Swapping side chains in a minibinder against a ferritin-like domain

The target was a ferritin-like domain-containing protein from Actinomycetota. Its site ran across several helices and adjoining loops, mixing hydrophobic patches with charged residues.

Target sequence: MTTTEPRTEQEILDRESMDDVDAIAAFNPDPDEVLHAVQDQADALFTWDYSKGSRPRLDKLYEKAKVSQWNAQTDLDWSIEVDPLQAFSIFTESSNVGTGHWTEHPDSPAKNWGDKEWDQFSIESFAWRLSQFKHGEQGALLCTAKIVETVPWIDAKYYAATQVVDEARHVEVFEKYIDEKNWCPVSG

The binder was a 63-residue design with two helices.

Starting sequence: EPRRRYSRRFVRRLRRFLSYFKSLSPFFLPLFAGFDDDFPKKMMEHFEDFFEFLKELIEELRR

Predicted complex (target, then binder):
Amino acid sequence: MTTTEPRTEQEILDRESMDDVDAIAAFNPDPDEVLHAVQDQADALFTWDYSKGSRPRLDKLYEKAKVSQWNAQTDLDWSIEVDPLQAFSIFTESSNVGTGHWTEHPDSPAKNWGDKEWDQFSIESFAWRLSQFKHGEQGALLCTAKIVETVPWIDAKYYAATQVVDEARHVEVFEKYIDEKNWCPVSG
Amino acid sequence: EPRRRYSRRFVRRLRRFLSYFKSLSPFFLPLFAGFDDDFPKKMMEHFEDFFEFLKELIEELRR
């Protein structure tokens, strides 16, 4: 953060060779930035042409999307037990995302941490990361809703509507996962 | 013009946001490690199809 410019997201998007650690660390979506992007768009467009299939490539996407619908509550196995510390360890290993250099600093409060403090920090860090993806999915939800109202053809409105549902479902899954798998309640 | 129905700012920001989110897609599977693999796979297919939609939308707008 202290070494990044004010337009970190733009720099990440423009760099094809950006270090994965820096890309992930800089991903911090701001709801106001998402709303700002949505606010700068065309008015809603009504169409009187209901001719489904007039744009066959868009229609094919819509038909596929309808067949691909699924139910987050019933079609994922929520009975699977997840060890959140193991999940975080696998994620950090795969993404090469460390805890940041502050934890290795001589003045760091972490220098005196035992296993309990490291475990708590890991769970909270993972919850924060998962939440950033959840916020991003809500951003996509809002953007796809605006696409529905602004696209001019019925085939495009149909497909875009399926994407609104998909993004809502993604937000639902992230929220339920964070609640149940990363902050698992004591089951007694 | 069809192009004026979509703010250049809106389209540019939307493509940047979704492209950035898509560039993180290789980490979806490890993000849910030990859980149901169907979710990250469904997300990855979703974004592939959505970017194909955006491509088709742009092509239709240019006709």

All structures were models, and computation alone decided whether binding rose, fell or held steady. Each mutant carried several swaps in the binder and was compared with the current lead, initially the starting design.

The first mutant combined tyrosine 6 to histidine, phenylalanine 53 to arginine and glutamate 56 to serine. Predicted affinity decreased sharply, and no reliable pose emerged. Binder Phe53 had nestled among target Leu58, Ile147, Ala156 and Tyr159, an unpromising place for a charge, while Glu56 had paired with target Arg57. Either loss could have mattered.

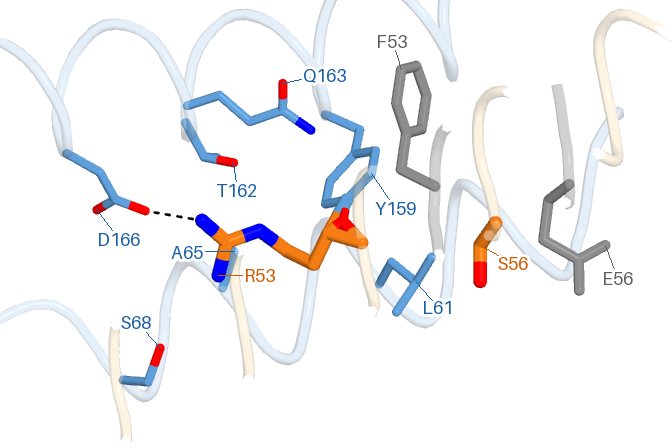
Phenylalanine 53 to arginine and glutamate 56 to serine, with old side chains gray, new ones orange and target residues, including Leu61, Tyr159 and Gln163, blue. The close-ups each come from a single predicted structure, whose polar contacts are dashed; the description keeps to bonds found in a majority of the models.

With phenylalanine 53 to valine and leucine 61 to phenylalanine, computed binding went far down. Valine kept target Leu58 and Tyr159 but lost Ile147 and Ala156, suggesting it was too small for the pocket. Binder Phe61 gave up the leucine's contacts with target Pro152 and Trp153, and the pose shifted.

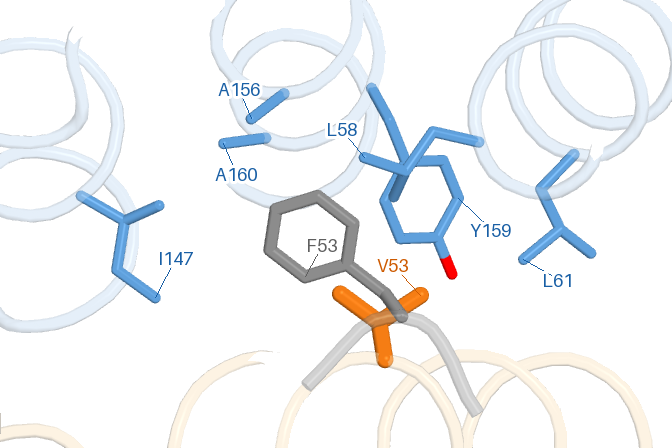
Phenylalanine 53 to valine, with target Leu58, Ile147, Ala156 and Tyr159.

Arginine 5 to tryptophan with phenylalanine 21 to valine left predicted affinity essentially unchanged. The tryptophan found new packing on target Thr150, Val151 and Pro152, while binder position 21 lost only glancing contacts. Extra contact brought no net gain, and the lead stayed.

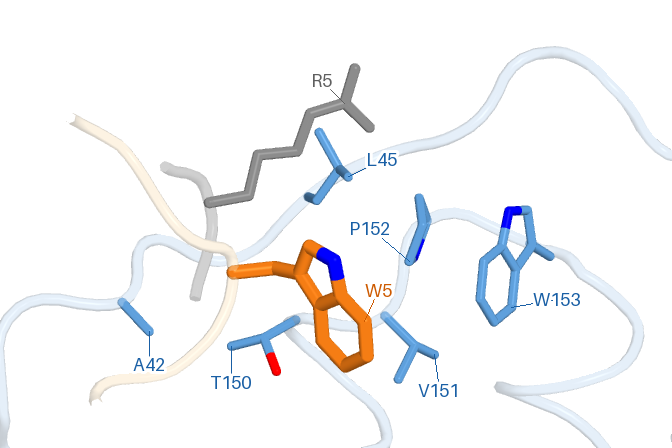
Arginine 5 to tryptophan, beside target Thr150, Val151 and Pro152.

Serine 7 to asparagine, histidine 46 to arginine and phenylalanine 53 to tyrosine were together computed to be favorable. Binder Tyr53 preserved the ring's packing and added a hydrogen bond to the backbone of target Ala156. Arg46 formed a salt bridge with target Asp166, though the histidine's contacts with Glu167 and His170 disappeared; binder Asn7 made no lasting contact. The pose shifted, and credit could not be divided. This became the current lead.

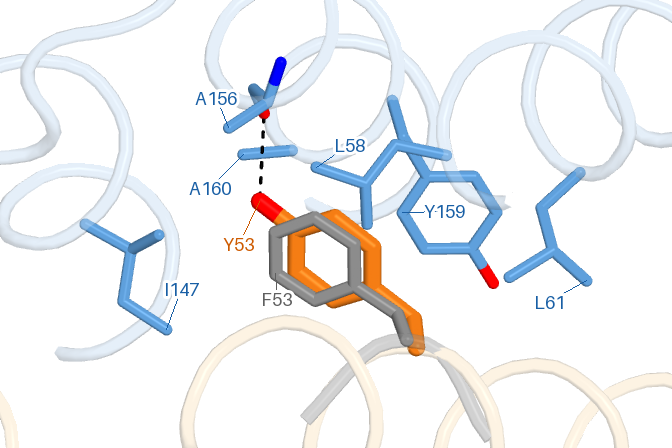
Phenylalanine 53 to tyrosine, among target Leu58, Ile147, Ala156 and Tyr159.

Next came phenylalanine 10 to leucine and tyrosine 53 to lysine, and computed binding fell steeply, leaving no dependable pose. Binder Phe10 had rested on target Ile147. Lysine, like arginine earlier, replaced a pocket-filling ring with a flexible, charged chain, plausibly the larger problem.

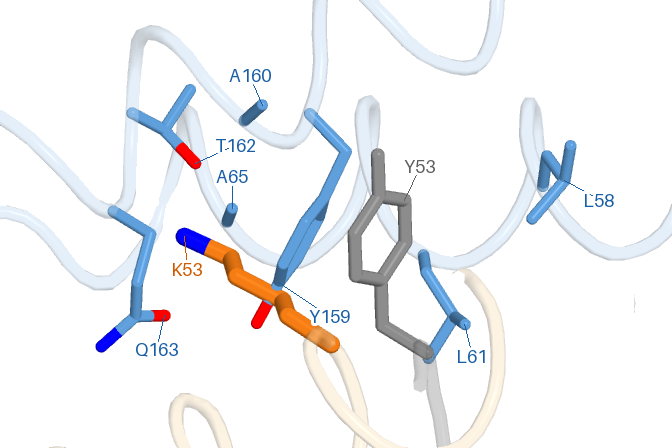
Tyrosine 53 to lysine, laid onto the earlier pose near target Leu58, Tyr159 and Gln163.

Phenylalanine 21 to leucine plus leucine 61 to lysine was computed to be strongly unfavorable, and the binder could not be placed with confidence. Its Phe21 had only grazed target Glu137, and valine had been tolerated there. Suspicion therefore fell more on the loss of binder Leu61, which had packed against target Trp153.

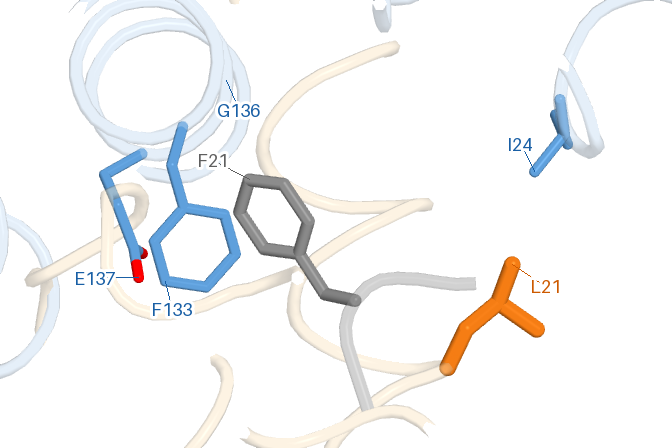
Phenylalanine 21 to leucine, laid onto the earlier pose near target Phe133, Gly136 and Glu137.

For leucine 14 to arginine with phenylalanine 27 to tyrosine, predicted affinity decreased greatly, again without a trustworthy pose. Binder Leu14 had touched target Ile147, and Phe27 had lain against target Phe91 and Ser95. Both swaps brought polar groups to hydrophobic contacts, where shedding water may have been costly.

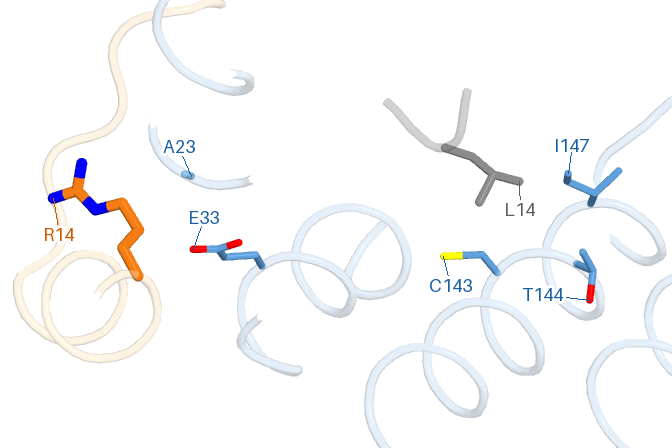
Leucine 14 to arginine, laid onto the earlier pose near target Cys143, Thr144 and Ile147.

When phenylalanine 50 to histidine accompanied glutamate 56 to tyrosine, computed binding went up. Binder His50 left target Thr144, stayed against Gln163 and gained hydrogen bonds to Tyr159 and Asp166, so a polar ring seemed to suit these neighbors. Binder Tyr56 exchanged the salt bridge to target Arg57 for a hydrogen bond to Arg55, still packing on Arg57 and Leu58. The pose moved, and both swaps were carried forward.

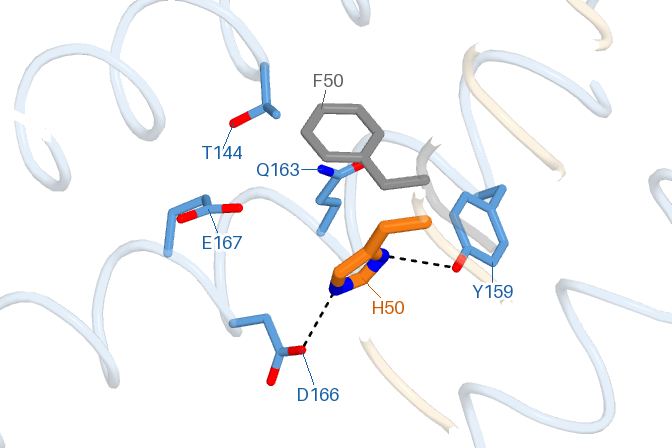
Phenylalanine 50 to histidine, with target Tyr159, Gln163 and Asp166.

Arginine 13 to phenylalanine and phenylalanine 35 to methionine made little computed difference and were not kept. Binder Phe13 reached target Cys143, Lys146 and Ile147, where the arginine had made no steady contact. Methionine held target Leu76, Trp78 and the backbone hydrogen bond to Asp77, but released Ile80, Val82, Tyr177 and Lys181. Gain and loss may have canceled.

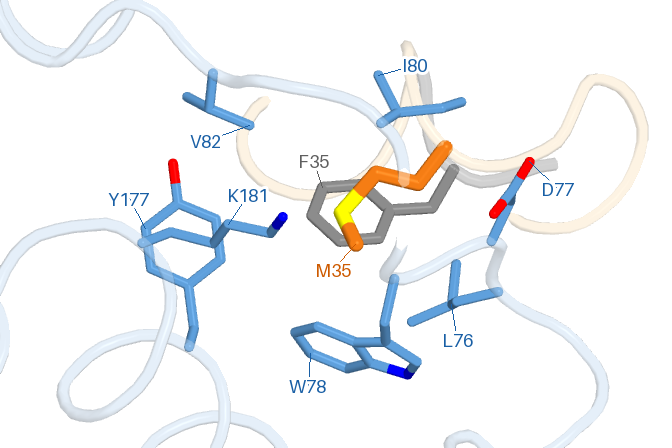
Phenylalanine 35 to methionine, with target Leu76, Trp78, Val82 and Tyr177.

Pairing phenylalanine 32 to valine with glutamate 60 to valine decreased predicted affinity substantially. Binder position 32 lost target Val173 and Tyr177 and touched Leu76 instead. Binder position 60 still met target Trp153 but could no longer form a salt bridge with Arg55. The pose shifted, and both losses were plausible causes.

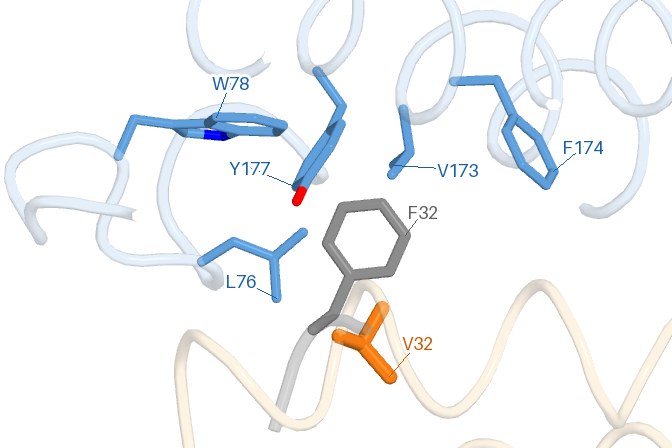
Phenylalanine 32 to valine, with target Leu76, Val173 and Tyr177.

Arginine 13 to phenylalanine returned alongside leucine 24 to glutamate; computed binding held about level, and the lead stood. The ring again covered target Cys143, Lys146 and Ile147, now also reaching Met18 and Val21. Binder Glu24 retained target Phe133 but lost Phe174, perhaps offsetting the added packing.

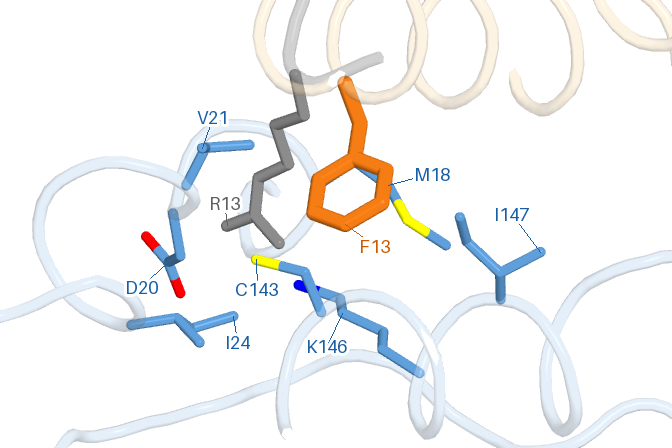
Arginine 13 to phenylalanine, among target Met18, Val21, Cys143, Lys146 and Ile147.

Phenylalanine 27 to isoleucine and tyrosine 53 to phenylalanine increased predicted affinity. Binder Ile27 kept target Phe91 and Phe133 while losing Phe126, Leu130 and Phe174. The restored binder Phe53 filled much the same pocket without the hydrogen bond to target Ala156, so the hydroxyl appeared dispensable. These contacts did not readily explain the gain. The mutant became the current lead.

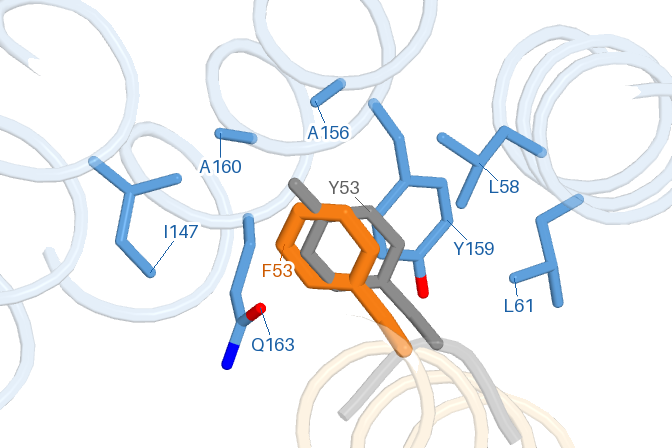
Tyrosine 53 to phenylalanine, among target Leu58, Ile147, Ala156, Tyr159 and Ala160.

Glycine 34 to alanine, arginine 46 to lysine and aspartate 49 to tyrosine were computed to be unfavorable. Binder Lys46 bonded to the backbone of target Ser68 and no longer formed a salt bridge with Asp166. Binder Tyr49 packed more broadly but forfeited the salt bridge to target Lys64, while position 34 still only brushed target Ile80. The added packing apparently could not replace the charge pairs.

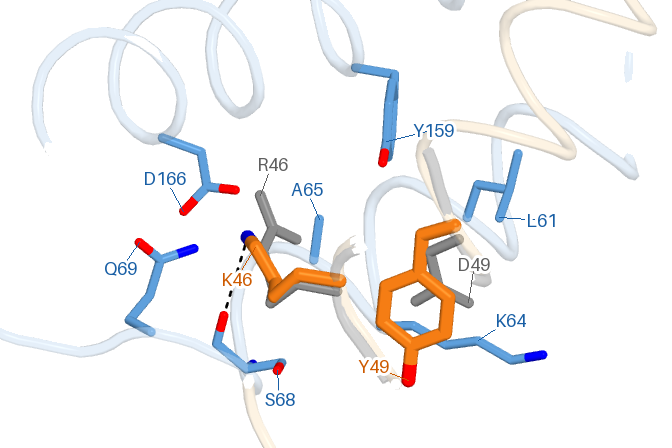
Arginine 46 to lysine and aspartate 49 to tyrosine, with target Lys64, Ser68 and Asp166.

Computed binding dropped markedly with arginine 13 to aspartate and phenylalanine 35 to valine. The aspartate lost the arginine's contact with target Cys143. In a shifted pose, valine touched only target Asp75, Leu76 and Asp77, abandoning the hydrophobic cluster around Trp78. Methionine had kept hold of that tryptophan, so side-chain length may have mattered.

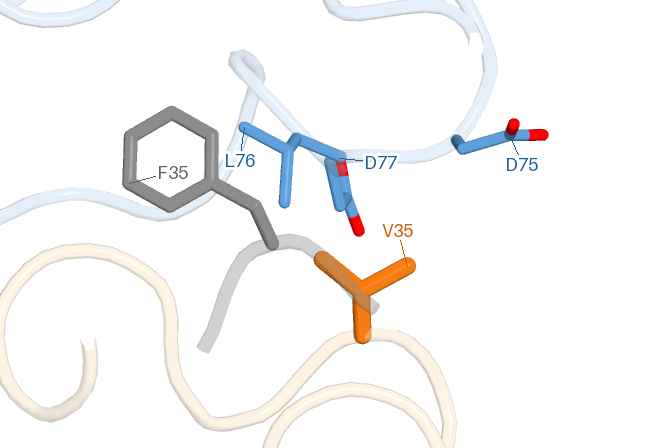
Phenylalanine 35 to valine, with the old binder laid onto the new pose near target Asp75, Leu76 and Asp77.

Arginine 16 to proline with glycine 34 to isoleucine caused a large decrease in predicted affinity. Proline lost the contact with target Ile12 and, lacking a backbone amide hydrogen, may have disturbed the binder's first helix. Isoleucine reached target Val82, but its bulk may have been awkward where glycine had sat.

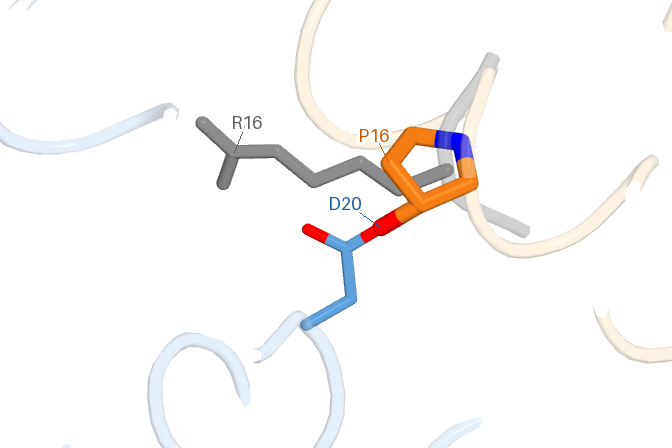
Arginine 16 to proline, with the old binder laid onto the new pose near target Asp20.

With leucine 54 to phenylalanine and glutamate 60 to lysine, computed binding went down. Binder Phe54 gained packing on target Thr144, Ile147 and Gln163, where leucine had barely reached Ile147. Lys60 kept target Trp153 but broke the salt bridge to Arg55, as valine had, making that loss the likelier culprit.

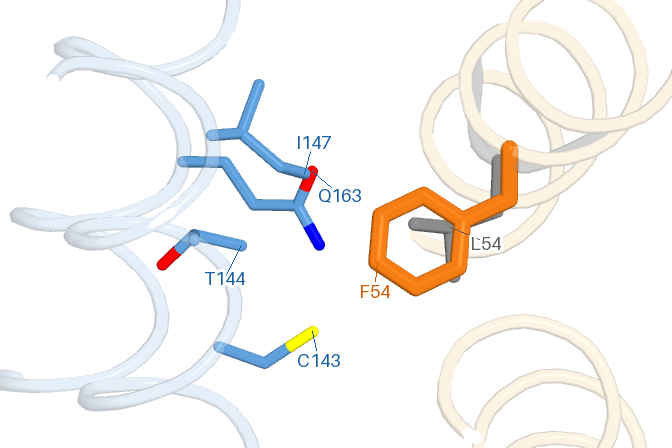
Leucine 54 to phenylalanine, with target Thr144, Ile147 and Gln163.

The best design was thus the lead that acquired Ile27. It differed from the start by binder Asn7, Ile27, Arg46, His50 and Tyr56, with Phe53 restored. Its predicted affinity was far higher, and its interface was modeled with confidence.

Final sequence: EPRRRYNRRFVRRLRRFLSYFKSLSPIFLPLFAGFDDDFPKKMMERFEDHFEFLKYLIEELRR

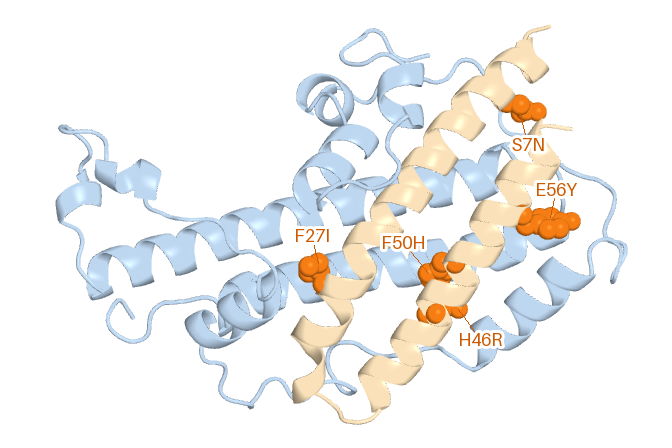
The final complex, with the target pale blue, the binder pale orange and side chains differing from the start as orange spheres.

Taken together, and allowing that no swap was tested alone, the predictions favored hydrophobic anchors interspersed with matched polar groups. On the binder's second helix, they favored phenylalanine or tyrosine at 53, in the pocket lined by target Leu58, Ile147, Ala156 and Tyr159, and leucine at 61 against target Trp153. Around these, they favored binder Arg46 and His50 facing target Asp166, Asp49 facing target Lys64, and Tyr56 and Glu60 facing target Arg55.

On the first helix, they favored nonpolar residues at 10 and 14 over target Ile147, isoleucine at 27 against target Phe91 and Phe133, and large hydrophobic side chains at 32 and 35 near target Trp78 and Tyr177. They argued against charge at binder 14 or 53, valine at 32, 35 or 53, proline at 16, enlarging Gly34, and trading salt bridges for extra packing.